# Nanobody edits against a bacterial PIN domain-containing protein

Target sequence: MALKLLVDTNIIIYHANGDQTLSNYLDKNHIHVSVFSEMELLSYSKITVQEEILLKEYLNAVTIIGFTDQLKNRAIELRRKFNLKLLDAIIAATSLEYGYTFFTADEDFRKIDNFDFVLYKR

Starting nanobody, numbered sequentially along the chain: QVQLQESGGGLVQAGGSLRLSCKASGISLRYYSITWYRQAPGKERELVALIGARGIIYTVDSVKGRFTISRDNVQNTVYLEMNNLKPEDTAVYYCNALNLSDGLSYWGQGTQVTVSS

Modelled complex:
């Protein structure tokens, strides 16, 4: 059975660049991306046409997860309790609310008690 | 030293074909997105076709169906097959290798394609 995965912006970039270790884990599974991660990737002020094409093609193949009051409330709680950046709190809330297996390169998610995620270091 | 070297340009009659090559040294193209650009005299450089590290292909509408981009990671080379060439395809063709992680890219020197009527 395919796993339901949530990936952050750094994982998207590594995967889109052809990282073989990530491809082995990610290519067989359903990939989910928060709409805020999509916004972060595509809103870079110096984004080039070739970068935008590459990122949009990647994002067209994944499921984009929108924002809800339930996610908002969970993210507020996580941010207060663990002193998280806003985006990190939203991502963690998304993983917990939907039961996604979360892949990230960011060690800061270790701050969240009882939060199981996959830490990927290149 | 990172180098990209284009080859395969030349003079061809309208309706003819050419295959351009972009060979890299100093980097492994498997981790790069490769884009072919072209620049005609007095015009801005324009994107023609791109192939991502994971195999995503994009081709602009003006050459769709006529140009095909492909890669051979063993030979560290990307190709642009150009068929049914038209005089308006006349330009210097450049390859560009981009790594999304650091935003650094490398340019080749260009190869001239001239399509006569």
């Amino acid at each position: 059975m395919a796993l339901k995965l949530l990936v952050d912006t750094n994982i998207i970039i590594y995967h889109a660049n052809g990282d073989q270790t990530l491809s082995n884990y990610l290519d067989k599974n359903h990939i989910h991306v928060s709409v805020f991660s999509e916004m972060e990737l595509l809103s870079y002020s110096k984004i080039t046409v070739q970068e935008e094409i590459l990122l949009k093609e990647y994002l067209n193949a994944v499921t984009i997860i929108g924002f809800t009051d339930q996610l908002k409330n969970r993210a507020i709680e996580l941010r207060r309790k663990f002193n998280l950046k806003l985006l990190d709190a939203i991502i963690a809330a998304t993983s917990l609310e939907y039961g996604y297996t979360f892949f990230t390169a960011d060690e800061d998610f270790r701050k969240i008690d009882n939060f199981d995620f996959v830490l990927y270091k290149r | 030293q990172v180098q990209l070297q284009e080859s395969g340009g030349g003079l061809v009659q309208a309706g003819g074909s050419l295959r351009l090559s972009c060979k890299a040294s100093g980097i492994s193209l498997r981790y790069y997105s490769i884009t072919w650009y072209r620049q005609a005299p007095g015009k801005e450089r324009e994107l023609v076709a791109l192939i991502g590290a994971r195999g995503i292909i994009y081709t602009v509408d003006s050459v769709k169906g006529r140009f095909t981009i492909s890669r051979d990671n063993v030979q560290n080379t990307v190709y642009l097959e150009m068929n049914n060439l038209k005089p308006e395809d006349t330009a210097v063709y450049y390859c560009n290798a981009l790594n999304l992680s650091d935003g650094l890219s490398y340019w080749g020197q260009g190869t001239q394609v001239t399509v006569s009527s």

All structures and outcomes here are computed, and none has been tested by experiment.

## L50F/L100T

With L50F/L100T, the modelled interface deteriorated sharply. In the starting binder, L50 (CDR2) had rested against target Q50 and L54, while L100 (CDR3) touched target E51 and hydrogen-bonded through its backbone to N17. The variant could not be placed reliably, leaving no new contacts to interpret. The start remained the working design.

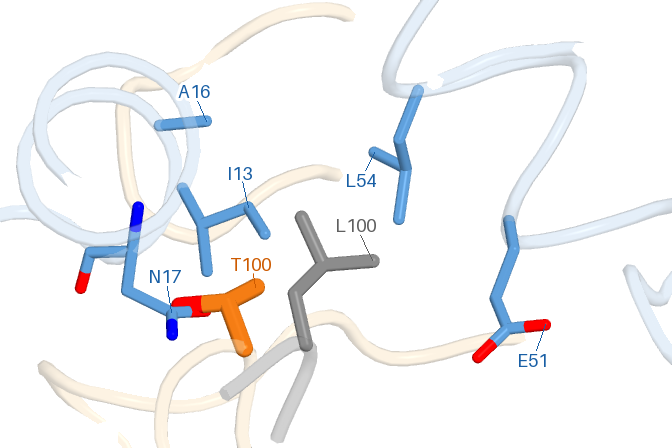
L100T overlaid on the earlier pose near target N17 and E51, with the old side chain gray, the new one orange and target residues blue. Each close-up shows one of several predicted models, with close polar atoms joined by dashes; some don't hold up in repeat predictions, and the text doesn't count them.

## L50F/L98I

L50F/L98I also underperformed badly in silico and was dropped. Binder L98 (CDR3), like L50, had leaned on target Q50. Again no dependable pose emerged. The shared phenylalanine may have been too bulky, though it was never tried alone.

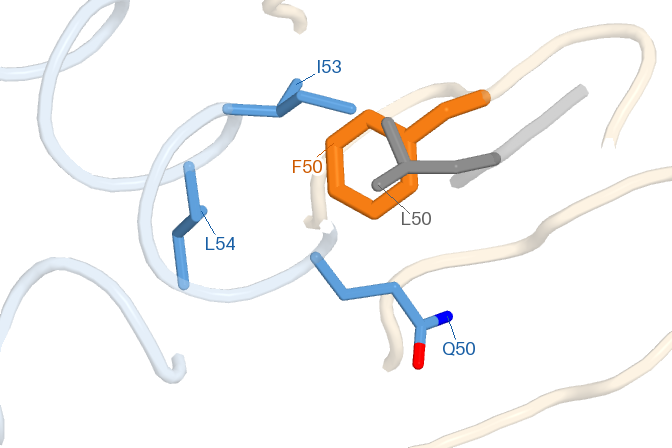
L50F beside target Q50, I53 and L54.

## Y31S/L100M

Y31S/L100M left the modelled interface about the same and was not kept. Binder residue 31 (CDR1) only grazed target N17, before and after. M100 kept the backbone bond to N17 and the E51 contact, and its flexible side chain reached target L54 and L55 without evident net benefit.

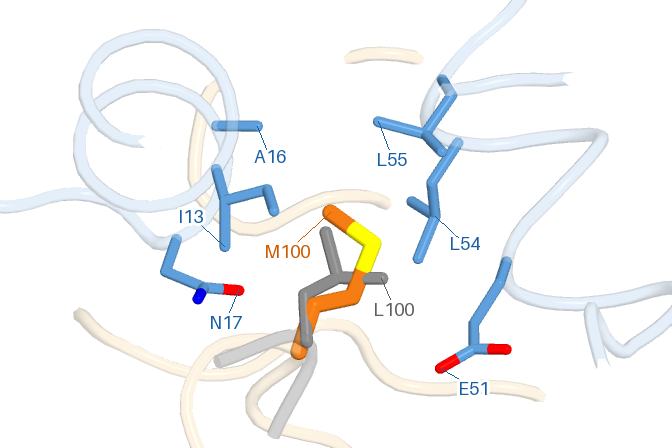
L100M among target A16, N17, E51, L54 and L55.

## A53V/S101A

A53V/S101A outperformed the start in silico and became the working design. Binder V53 (CDR2) lay against target N17, as alanine had. A101 (CDR3) gave up serine's hydrogen bond to N17, yet binder L100 settled against target A16 and N17, and framework L47 met target Q50. Closer packing may have outweighed the lost bond.

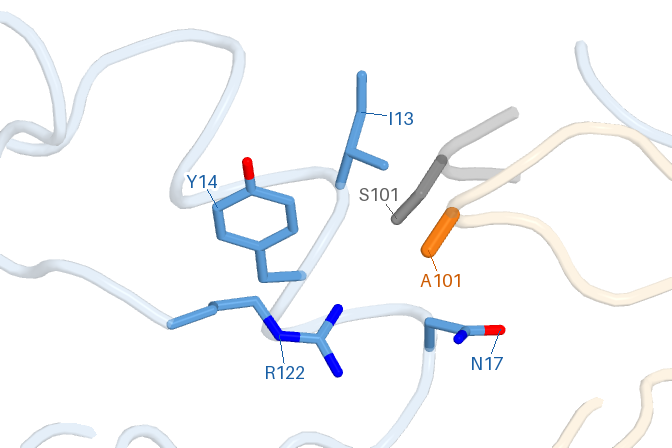
S101A near target I13, Y14, N17 and R122.

## R54Y/L100K

The modelled interface deteriorated severely with R54Y/L100K, which was discarded. Binder R54 (CDR2) had contacted target H15 and A16, hydrogen-bonded to H15 and S23, and formed a salt bridge with D27. Tyrosine cannot supply that charge, and lysine put a charge where L100 had touched target A16 and L54. Either could have mattered, but there was no trustworthy pose to check.

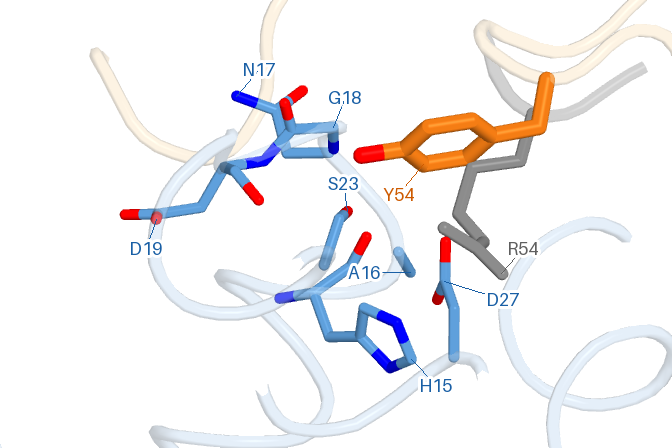
R54Y overlaid on the earlier pose by target H15, A16, S23 and D27.

## N96P/A101D

N96P/A101D underperformed the working design in silico and was set aside. Binder D101 gained a hydrogen bond to target N17 and a salt bridge with R122. However, proline at 96 (CDR3) lost asparagine's hydrogen bond to target Q50, and binder L47 and L50 also left that residue, while S33 left target L54. Those losses probably outweighed the gains.

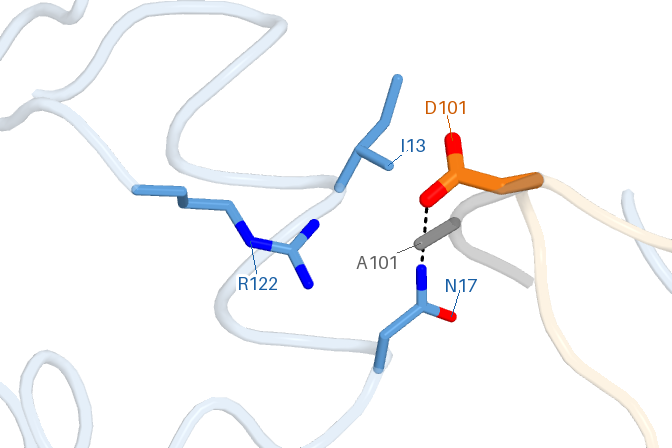
A101D with target I13, N17 and R122.

## S33T/L50I

S33T/L50I made the modelled interface deteriorate markedly and went no further. Binder T33 (CDR1) touched target L54 as serine had. I50 kept target Q50 and I53 but lost L54, and binder L100 slipped off target A16. Both new residues branch close to the backbone, which may have fitted this helix face poorly.

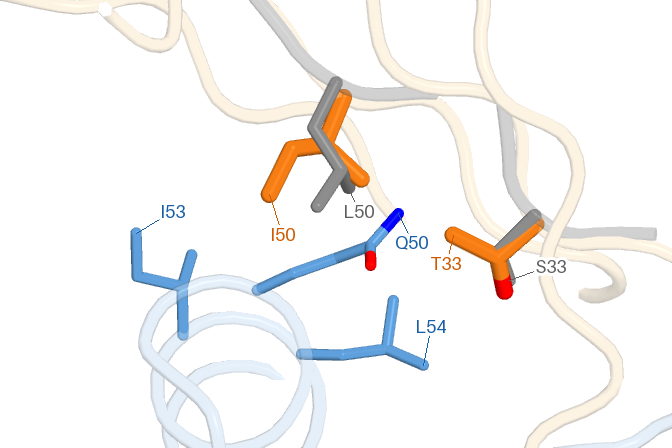
L50I and S33T facing target Q50, I53 and L54.

## S33W/A101H

In silico, S33W/A101H underperformed by a wide margin and was rejected. Rings replaced two small binder side chains, one against target L54 and the other skimming I13, N17 and R122. Crowding was plausible, although the pose was too uncertain to confirm it.

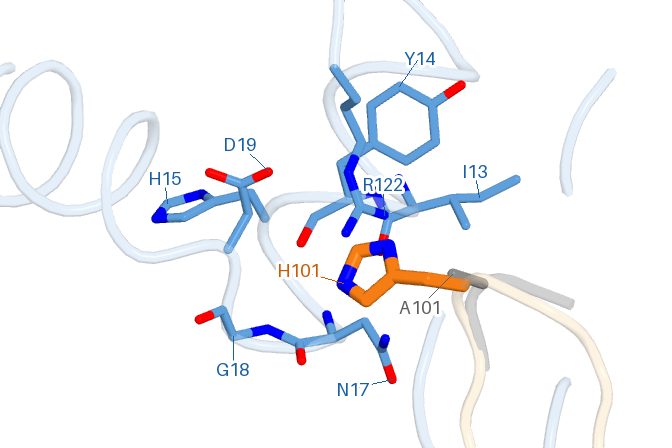
A101H overlaid on the earlier pose near target I13, N17 and R122.

## Y31I/L50E

A large deterioration of the modelled interface followed Y31I/L50E, so the working design stood. Binder residue 31 still only brushed target N17. E50 touched target Q50 and L54 but lost I53, and binder L47 and L100 parted from target Q50 and A16, respectively. A carboxylate against this largely nonpolar patch was the likelier liability.

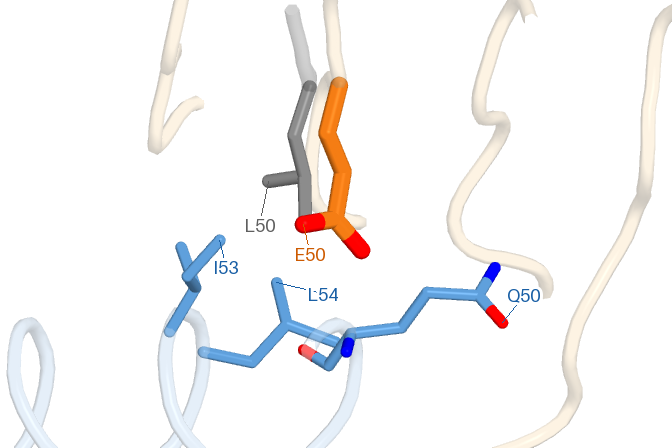
L50E next to target Q50, I53 and L54.

## R54K/L98V

R54K/L98V underperformed heavily in silico and was not retained. Binder K54 preserved the links to target S23 and D27 but lost the hydrogen bond to H15. V98 still touched target Q50, yet binder Y37 and N96 lost their hydrogen bonds to it and L47 lost contact. Although both edits were conservative, the network around target Q50 came apart.

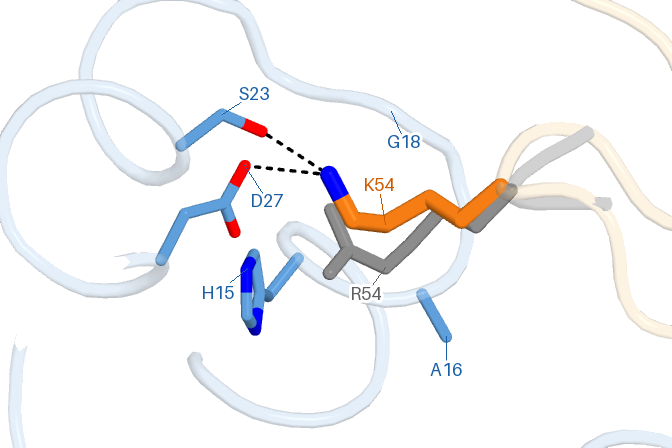
R54K with target H15, A16, G18, S23 and D27.

## Y31H/G103R

The modelled interface improved with Y31H/G103R, which became the working design. Binder H31 remained marginal at target N17. Where G103 (CDR3) had hardly reached target E51, arginine formed a salt bridge with it and lay against both E51 and Y44. That long, positive side chain was the likelier source of the gain, which came despite binder L100 losing target A16.

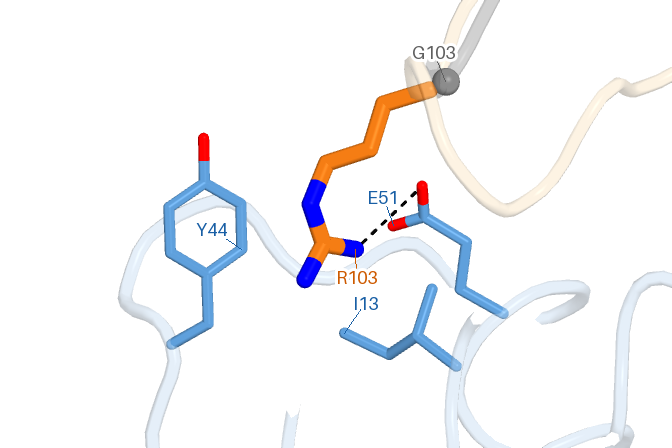
G103R near target I13, Y44 and E51.

## S33D/I56F

S33D/I56F outperformed the working design in silico and replaced it. Binder D33 kept the contact with target L54. At 56 (CDR2), isoleucine had touched only target E57, whereas the broader phenylalanine also covered I53. Binder L100 regained target A16, and binder D102 formed a salt bridge with target R122. Added hydrophobic coverage and a better-seated CDR3 may both have helped.

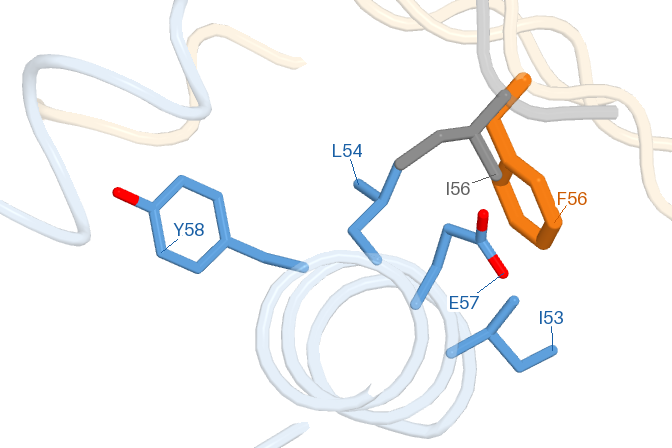
I56F beside target I53, L54, E57 and Y58.

## D33W/R103K

With D33W/R103K, the modelled interface deteriorated greatly, and neither edit was kept. Binder W33 still touched target L54. K103 held the salt bridge to target E51 but lacked arginine's packing against Y44 and E51. Binder L100 lost target A16, and D102 lost its bridge to R122. Tryptophan's bulk or the missing flat guanidinium group could have been responsible.

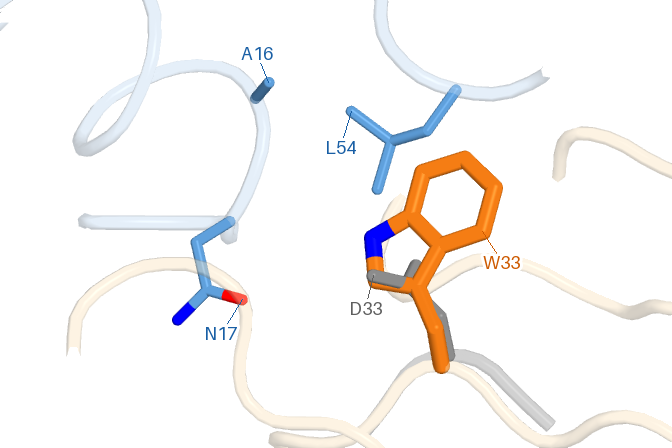
D33W near target A16, N17 and L54.

## L50Q/N96Q

L50Q/N96Q underperformed in silico, leaving the working design unchanged. The binder's new Q50 hydrogen-bonded to the backbone of the target's Q50 and still touched L54, while binder Q96 kept its hydrogen bond to target Q50. CDR3 again lost target A16 and R122. The added polar bond apparently did not compensate for that or for leucine's nonpolar fit.

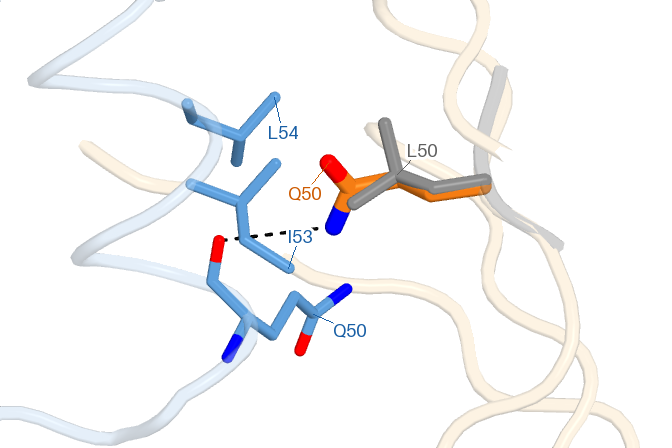
Binder L50Q facing target Q50, I53 and L54.

## L50E/V53T

The modelled interface deteriorated steeply under L50E/V53T, which was also dropped. The hydroxyl of binder T53 allowed hydrogen bonds to the backbone of target A16, N17 and G18 that valine could not make. But E50 lost target L54, and CDR3 let go of target A16 and R122. As in the earlier L50E variant, charge at 50 was the likelier problem.

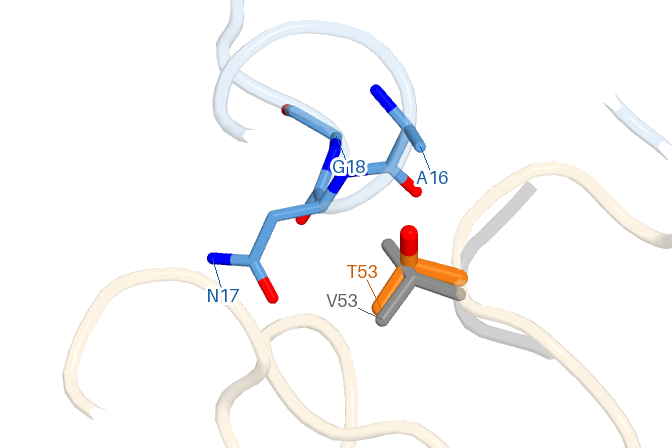
V53T against target A16, N17 and G18.

## D33E/L98Y

D33E/L98Y underperformed substantially in silico and was not carried forward. Binder E33 retained target L54. Y98 kept target Q50 and added a hydrogen bond and packing with E51, but binder R103 no longer lay against E51 and L100 lost target A16. Tyrosine may have competed with arginine for room, though the longer acid at 33 could also have hurt.

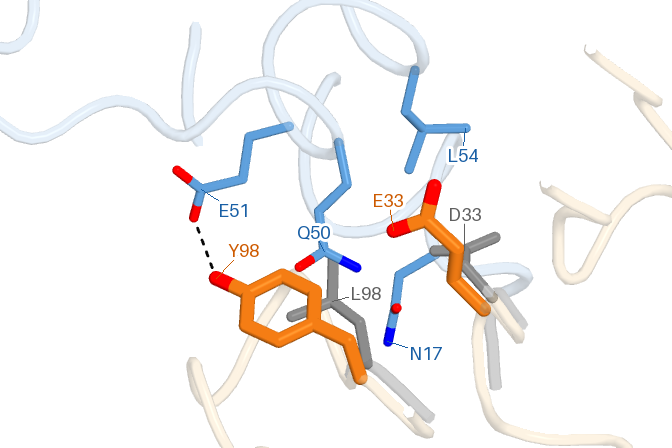
L98Y and D33E with target N17, Q50, E51 and L54.

## The final design

The best design overall carried Y31H/S33D/A53V/I56F/S101A/G103R. It far outperformed the start in silico, with a confidently predicted interface.

Final sequence: QVQLQESGGGLVQAGGSLRLSCKASGISLRHYDITWYRQAPGKERELVALIGVRGFIYTVDSVKGRFTISRDNVQNTVYLEMNNLKPEDTAVYYCNALNLADRLSYWGQGTQVTVSS

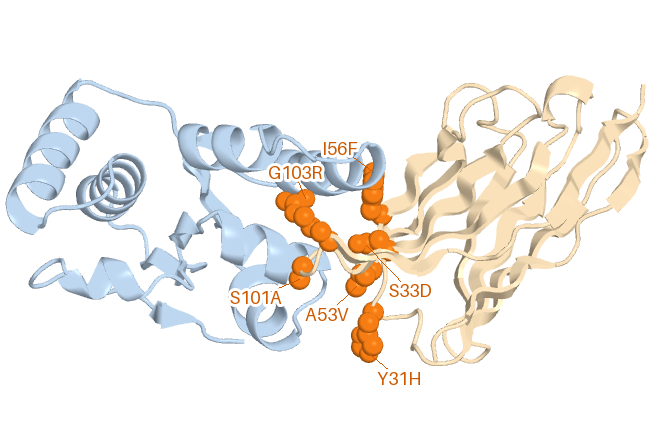
The final complex, with the target pale blue, the binder pale orange and side chains that differ from the start as orange spheres.

## What the predictions favor against this target

The edits came in pairs, so these preferences are inferences. Along the target helix bearing Q50, I53 and L54, the predictions favor hydrogen bonds to Q50 from binder T35, Y37 and N96, surrounded by L47, L50 and L98. Every variant replacing binder L50 or L98 did worse. Aromatic binder residues F56 and Y58 suit target I53, while position 33 favors a short side chain, serine or aspartate.

Around target N17, the models favor compact binder V53 and A101, a hydrogen bond from N99, and a nonpolar residue at 100, leucine or possibly methionine, whose backbone bonds to N17. Binder position 31 makes little contact.

Charges are best placed opposite their partners: binder R54 with target D27, R103 with target E51, and D102 with target R122. Both arginines made contacts that lysine failed to reproduce.

The predictions argue against bulk at binder 33, charge or bulk at 50, and gaining a polar bond at the expense of the contacts around target Q50.